Scientist: The target is the tRNA threonylcarbamoyladenosine biosynthesis protein TsaE from Clostridiaceae, with this sequence: MIYNTKSTQETIQLGRDLSKYLVSGDVILLDGDLGAGKTHFVKGLAEGLGITADVNSPTFTILNNYPIVLKGPPGVSQLNHYDVYRVHDEYEILDLGFEESIYGADISVIEWSRLIPGILPDDCLKIEILTGTELDEREITMTWCGTHSERSLPYVNSSR

The starting minibinder is: PKSPEILELEEKIENTTKFIEQVRIGVKEYDEAGDEERLAKYVRGLIMAEARLKRKIDKLEALQ

A model of the two together, with the target as the first chain:
């Protein structure tokens, strides 16, 4: 699925719209260049999941956990937000309980996931954010991977 | 020329194999050091990665 957003607010709204399609245990791979809007997308996603805390990229901490305090998906208690940009060797994230997160009941989002290709699960949602021709324009692609690759995604043009 | 599906699968196999090799070094290191907490995490990571690798190899063989 390919989406075109024309502003930061549309990118946030697309993340909010995606939250309605997520279930327990979902893993989101979120890639794009520096400044492409990955963290804006995660802010929208977190809001749609029922998170009220401020969401910032965990570039230095590698992981932030955000409790879901409003009504969210059944069985999901938090969003696990990873940023692996500063990870030197991908196996190091095992020390942070990465396997417990991605194979557990909560939802995980992983920024810069292409830097840890060997540890990624087969079942995931792959998202890539590319900058467009205008300052705040983005092209966002979403693809369900693995055993349930035909799962639903937000409608195109419904998030104008 | 190979299909895009086969090429992608071969790349995933290579990446998973490299990860397994690194984790095995860590398993040996933490076992020798007596670091039971890290050992358990790395053993789990190894088991999961070996399962992923087997599934990918089986899929590649089925495509050929």
């Amino acid at each position: 699925m390919i989406y075109n957003t024309k502003s930061t607010q549309e990118t946030i709204q697309l993340g909010r719209d995606l939250s309605k399609y997520l279930v327990s245990g979902d893993v989101i791979l979120l890639d794009g260049d520096l400044g492409a809007g990955k963290t804006h997308f995660v802010k929208g996603l977190a809001e749609g999941l029922g998170i009220t805390a401020d969401v910032n990229s965990p570039t230095f901490t590698i992981l932030n956990n955000y409790p879901i305090v409003l009504k969210g998906p059944p069985g999901v208690s938090q969003l696990n937000h990873y940023d692996v940009y500063r990870v030197h060797d991908e196996y190091e994230i095992l020390d942070l309980g990465f396997e417990e997160s991605i194979y557990g009941a909560d939802i995980s989002v992983i920024e810069w996931s292409r830097l840890i290709p060997g540890i990624l699960p087969d079942d995931c949602l792959k998202i890539e954010i590319l900058t467009g021709t205008e300052l705040d324009e983005r092209e966002i692609t979403m693809t369900w991977c693995g055993t349930h690759s035909e799962r639903s995604l937000p409608y195109v043009n419904s998030s104008r | 020329p190979k299909s895009p599906e086969i090429l992608e699968l071969e790349e995933k196999i290579e990446n998973t194999t490299k990860f397994i090799e690194q984790v095995r070094i860590g398993v040996k290191e933490y076992d020798e050091a007596g670091d039971e907490e890290r050992l358990a995490k790395y053993v789990r990571g190894l088991i999961m990665a070996e399962a992923r690798l087997k599934r990918k190899i089986d899929k590649l063989e089925a495509l050929q």

Colleague: All structures and effects on binding here are computed predictions, not measurements.

Scientist: The first step is D31E, in the binder's first helix, where D31 has no lasting contact with the target. What happens?

Colleague: It scores above the starting design and becomes the reference. E31 makes no lasting contact either, so the contacts don't explain the gain.

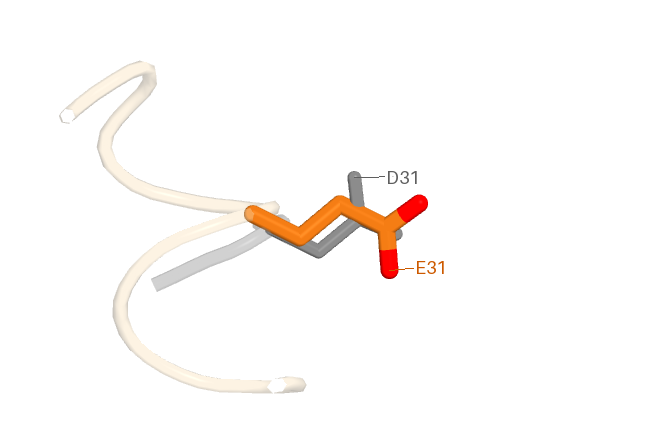
D31E has no target residue near enough to draw; close-ups show old side chains in gray, new ones in orange and target residues in blue. These views use one predicted model apiece and draw its polar contacts as dashes; the discussion ignores those that don't recur across predictions.

Scientist: What about M48L, in the second helix? M48 rests against the target's E99 and Y103.

Colleague: It scores level with the reference, so M48 stays. Leucine touches the same pair, and the backbone of the binder's G45 gains a hydrogen bond to E99. A similarly sized hydrophobic side chain apparently serves as well.

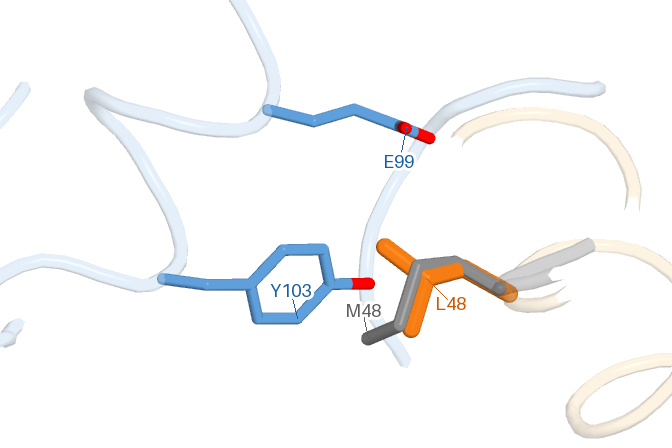
M48L beside the target's E99 and Y103.

Scientist: Next is G45E/R52Y, in the same helix. G45 grazes the target's L94 and E99. R52 hydrogen-bonds to its Y103 and the backbone of G118 and L120, and touches I119 and D122.

Colleague: That pair is far inferior by the score and is dropped. It has no reliable predicted pose. Tyrosine may fail to reproduce arginine's hydrogen bonds, or glutamate may be repelled by E99; this step can't separate the two.

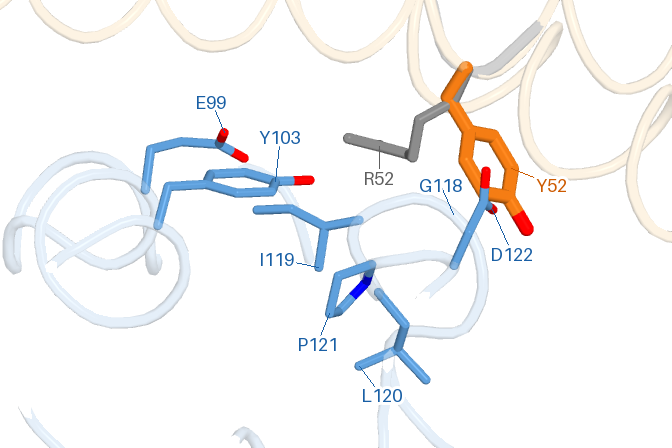
R52Y laid onto the reference pose, near the target's Y103, G118, L120 and D122.

Scientist: And T16V/G26K, in the first helix? T16 just brushes the target's G118, and G26 has no steady partner.

Colleague: This is expected to be a stronger binder, and it becomes the reference, keeping D31E. V16 still only brushes G118, while K26 lies against the target's Y91. That added packing may help, as may replacing a flexible glycine within a helix, but neither mutation is tested alone.

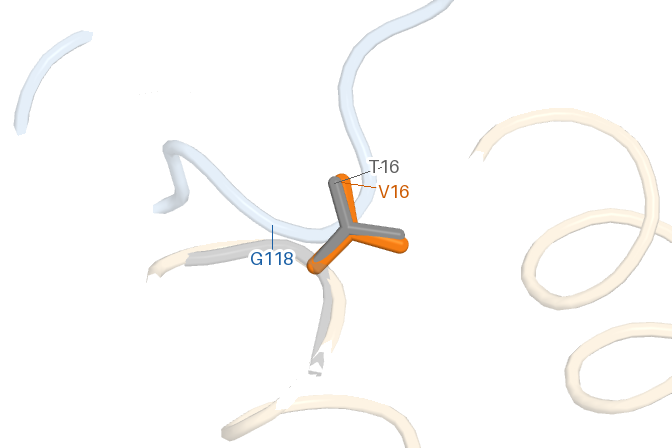
T16V near the target's G118.

Scientist: How does Y42N fare? In the second helix, Y42 packs against the target's Y91, L94 and D95, and hydrogen-bonds to D95 and the Y91 backbone.

Colleague: It scores far below the reference, so Y42 stays. No placement on the target is convincing. Asparagine is probably too short to supply both the ring's broad packing and the hydroxyl's reach.

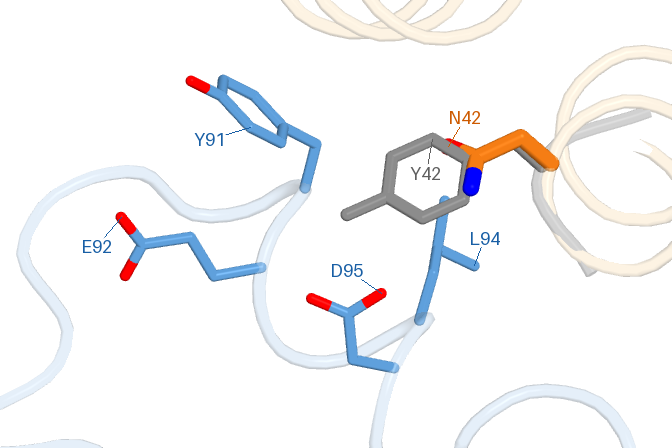
Y42N laid onto the reference pose, by the target's Y91, L94 and D95.

Scientist: Its neighbor K41 leans on the target's D95 and hydrogen-bonds to that residue's backbone. What does K41W do?

Colleague: We expect a weaker binder, and the lysine is kept. Tryptophan still touches D95, without the hydrogen bond or the positive charge. Its rigid bulk may fit poorly here.

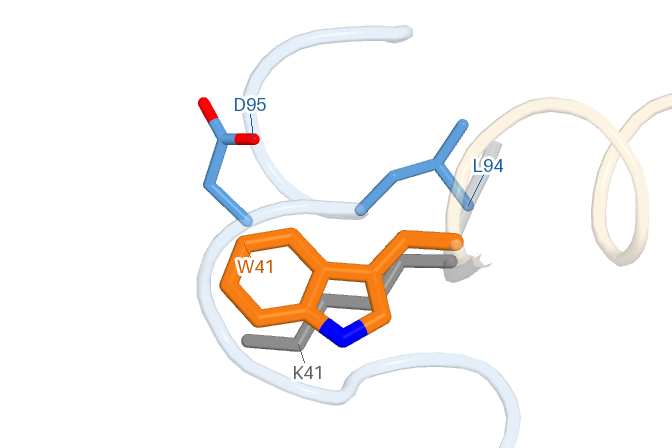
K41W next to the target's L94 and D95.

Scientist: Then there's D58E, late in the second helix, where D58 has no regular contact with the target.

Colleague: The score is essentially unchanged, as is the reference. E58 stays clear of the target too and keeps the charge, so there is probably little for the interface to register.

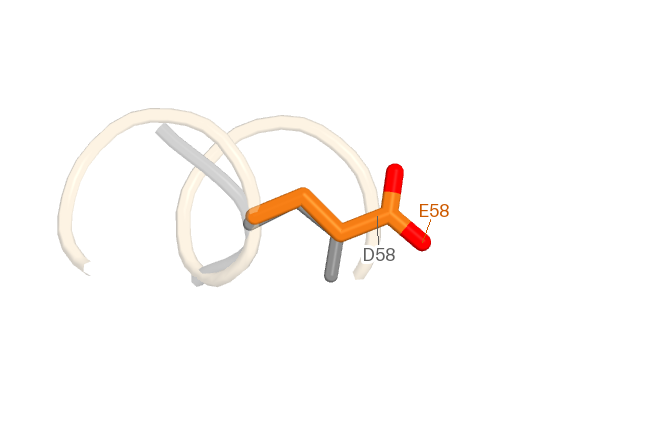
D58E, with no target residue near enough to draw.

Scientist: What of K26A/Y42K? Both old residues touch the target's Y91, and Y42 also engages L94 and D95.

Colleague: The variant is far inferior by the score and is set aside, with no dependable pose. Changing Y42 alone has already proved costly, so losing it could suffice, even with a lysine that might pair with D95. The share due to K26A is unknown.

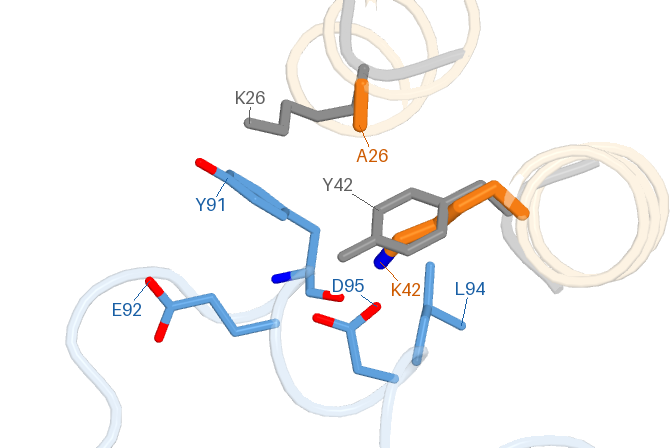
Y42K and K26A laid onto the reference pose, near the target's Y91, L94 and D95.

Scientist: Now F19T/Y42V. F19, in the first helix, sits against the target's E90, Y91, G118 and I119, while Y42 covers Y91, L94 and D95.

Colleague: It is expected to be a much weaker binder and isn't retained. The pose becomes uncertain. Two rings give way to small branched side chains, presumably removing much of the packing, though I can't divide the loss between them.

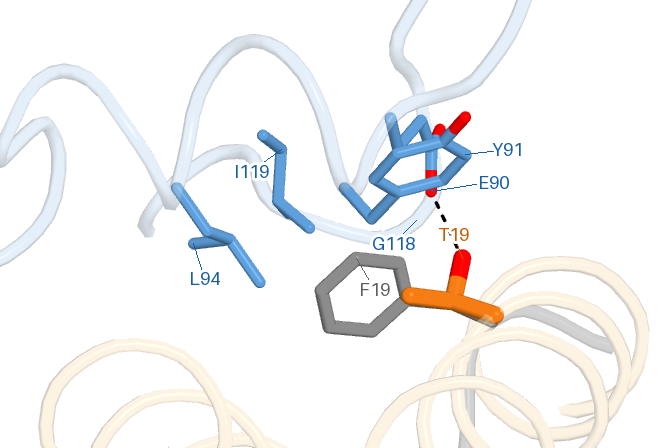
F19T among the target's E90, Y91, L94, G118 and I119.

Scientist: And F19D alone, at that same patch of the target?

Colleague: It scores far below the reference, so F19 remains. Again no pose can be trusted, and this time position 19 alone is responsible. Aspartate likely leaves the hydrophobic I119 uncovered while bringing a negative charge near E90.

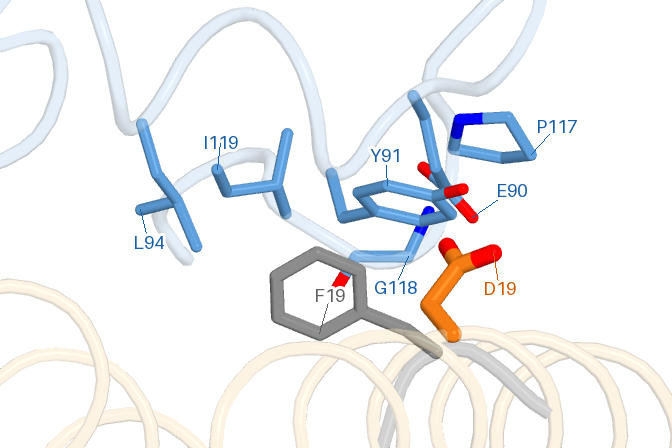
F19D laid onto the reference pose, near the target's E90, Y91, G118 and I119.

Scientist: Q22W/M48Y changes both helices. Q22 contacts the target's Y91, and M48 its E99 and Y103. How does that go?

Colleague: By the score it is far inferior, and neither mutation is kept. The prediction settles on no credible complex. Either large ring could crowd the interface, but I can't say which.

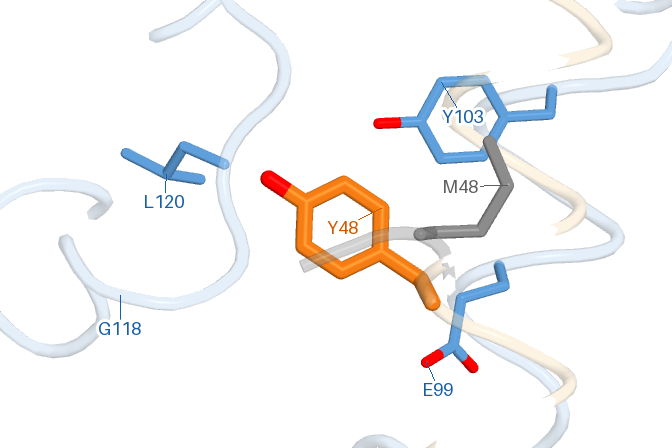
M48Y near the target's E99, Y103, G118 and L120.

Scientist: What about N15E/M48H? N15, in the first helix, touches the target's P117, and M48 has its E99 and Y103 contacts.

Colleague: This one ties with the reference, which stands. E15 still touches P117, and H48 keeps both contacts and adds a hydrogen bond to E99. The binder's R44 also gains a salt bridge to the target's E100. Extra polar contacts needn't bring a net gain, perhaps because they replace bonds to water.

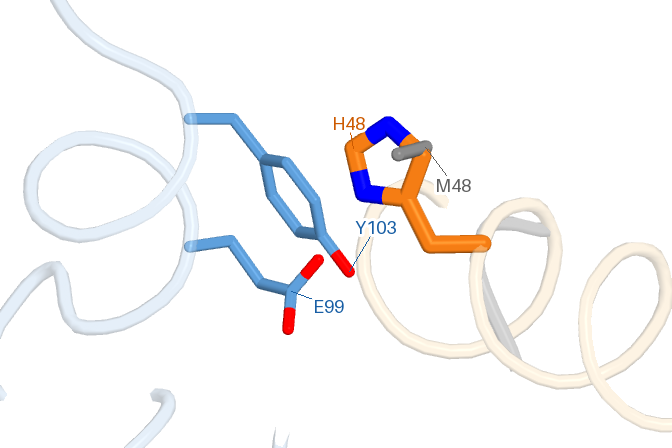
M48H beside the target's E99 and Y103.

Scientist: Take N15E/R52F. N15 meets the target's P117, while R52 touches I119 and bonds to Y103 and the G118 and L120 backbone.

Colleague: A much weaker binder is expected, so we keep the reference. There is no well-defined pose. Since N15E was tolerated in the previous pair, R52F is the likelier cause: phenylalanine's side chain can't donate hydrogen bonds.

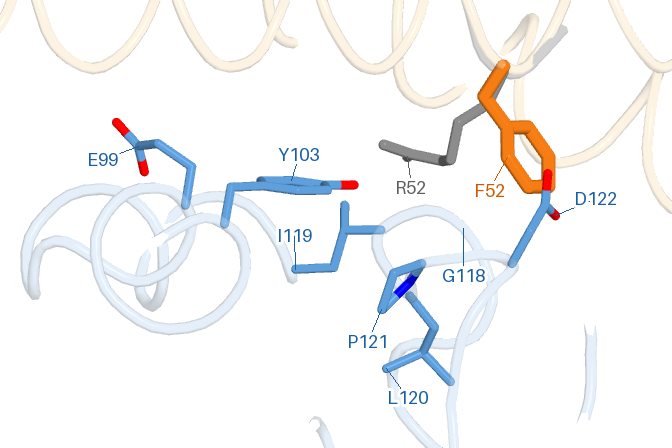
R52F near the target's Y103, G118, I119 and L120.

Scientist: How about Q22L/K26Y? Both old side chains lie against the target's Y91.

Colleague: It scores below the reference and isn't carried forward. Both new residues still touch Y91, and Y26 even hydrogen-bonds to it, so the contacts don't account for the drop. Losing a positive charge near an acidic surface is one possibility, but neither mutation is isolated.

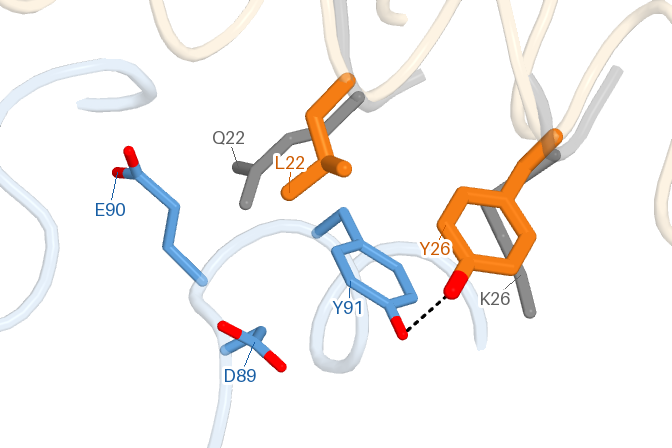
Q22L and K26Y by the target's D89, E90 and Y91.

Scientist: Next, Y42D, replacing the tyrosine that engages the target's Y91, L94 and D95.

Colleague: That is far inferior by the score, and the tyrosine stays. The binder's placement is unreliable. As with the other replacements, the ring's packing is lost, and aspartate may also repel D95.

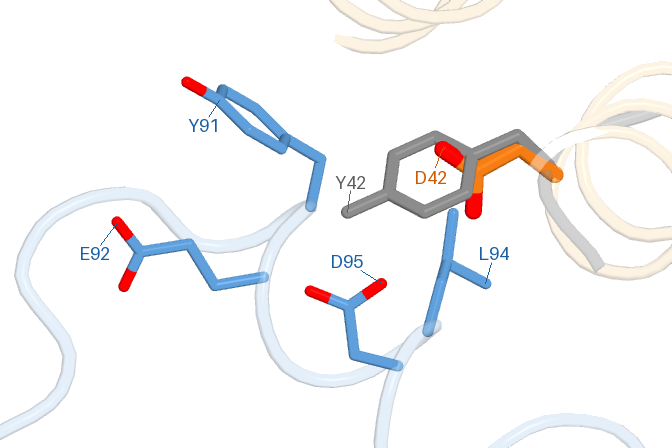
Y42D laid onto the reference pose, by the target's Y91, E92, L94 and D95.

Scientist: And E14R/K41L? E14, in the first helix, has no steady target contact. K41 touches the target's D95 and bonds to its backbone.

Colleague: The two designs score about equally, so the reference holds. R14 finds no partner, and L41 touches D95 without the hydrogen bond. That bond therefore looks dispensable, and tryptophan's cost may have come from bulk, although R14 could be compensating by restoring positive charge.

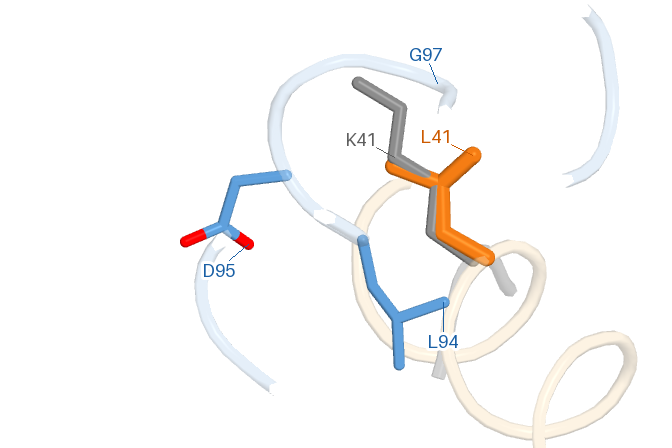
K41L near the target's L94, D95 and G97.

Scientist: What does R52H do to the arginine's contacts with the target's Y103, G118, I119 and L120?

Colleague: The design scores far below the reference and is discarded. H52 touches and hydrogen-bonds to Y103, but loses I119 and both backbone bonds. Elsewhere, the binder's K12 pairs with the target's D122, F19 reaches L94, and R44 trades E99 packing for a salt bridge to E100. These don't make up the loss, suggesting that arginine's reach to the backbone matters.

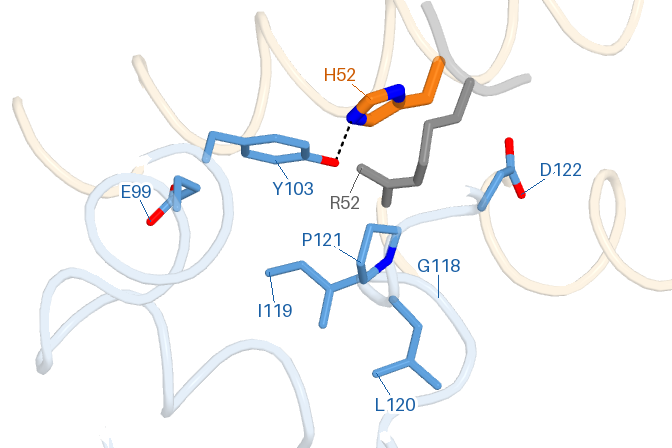
R52H near the target's Y103, G118, I119 and L120.

Scientist: Consider Y42D/G45H. Y42 engages the target's Y91, L94 and D95, and G45 only skims L94 and E99.

Colleague: It is expected to be a far weaker binder, and neither mutation is adopted. D42 touches and hydrogen-bonds to Y91 only, while H45 packs against L94 and E99 and bonds to E99. The binder's F19 gains L94, but F19 and Q22 lose Y91, and K41 loses its bond to D95. Histidine's new contacts apparently can't replace the tyrosine.

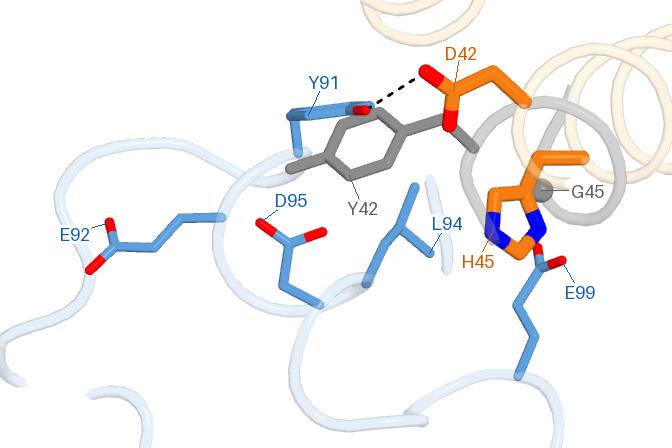
Y42D and G45H near the target's Y91, L94, D95 and E99.

Scientist: And K26R, where the lysine rests on the target's Y91?

Colleague: It scores on a par with the reference, so K26 stays. Arginine keeps the packing and adds a hydrogen bond to Y91. Either long, positive side chain seems to suit the spot.

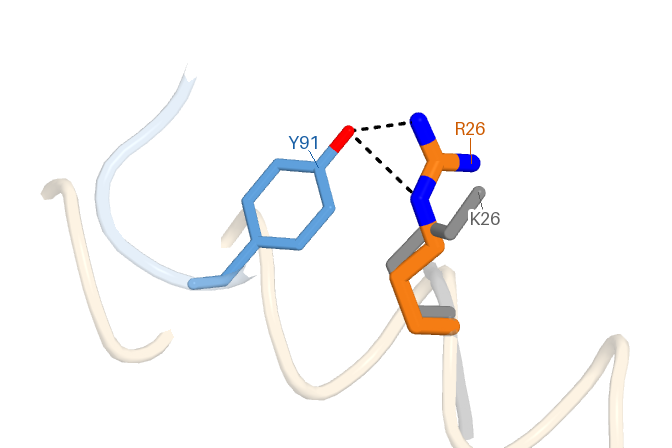
K26R beside the target's Y91.

Scientist: Which design comes out best overall?

Colleague: The one carrying T16V/G26K/D31E, which scores far above the start and has a confidently predicted interface. Its sequence is: PKSPEILELEEKIENVTKFIEQVRIKVKEYEEAGDEERLAKYVRGLIMAEARLKRKIDKLEALQ

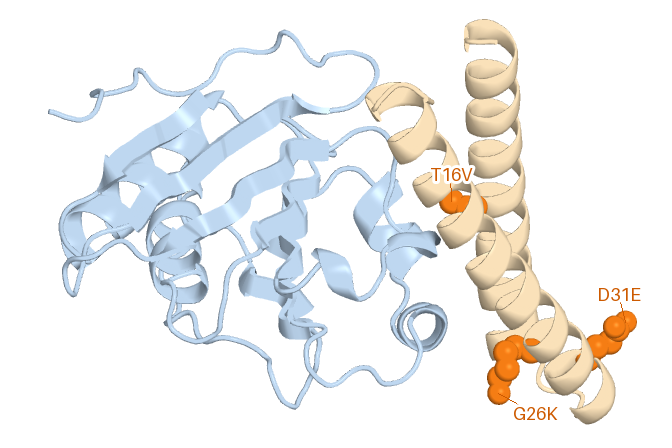
The whole final complex, with the target pale blue, the binder pale orange and side chains that differ from the start as orange spheres.

Scientist: So what does this target want from a binder?

Colleague: The predictions favor three anchors on the binder. F19 lays a hydrophobic ring against the target's Y91 and I119. Y42 combines ring packing and hydrogen bonding across Y91, L94 and D95. R52 is a long, positive donor that reaches the G118 and L120 backbone. Every variant replacing one of them scores far lower.

Around these, the favored design meets an acidic surface with positive side chains: the binder's R38 pairs with the target's D95, and R55 and K56 with D122, though no step tests them. Binder position 26 accepts lysine or arginine, and 48 takes methionine, leucine or, alongside N15E, histidine. The predictions argue against small or acidic residues in place of the aromatic anchors, rings at 52 and tryptophan at 41, and an extra hydrogen bond is no guarantee of a better design.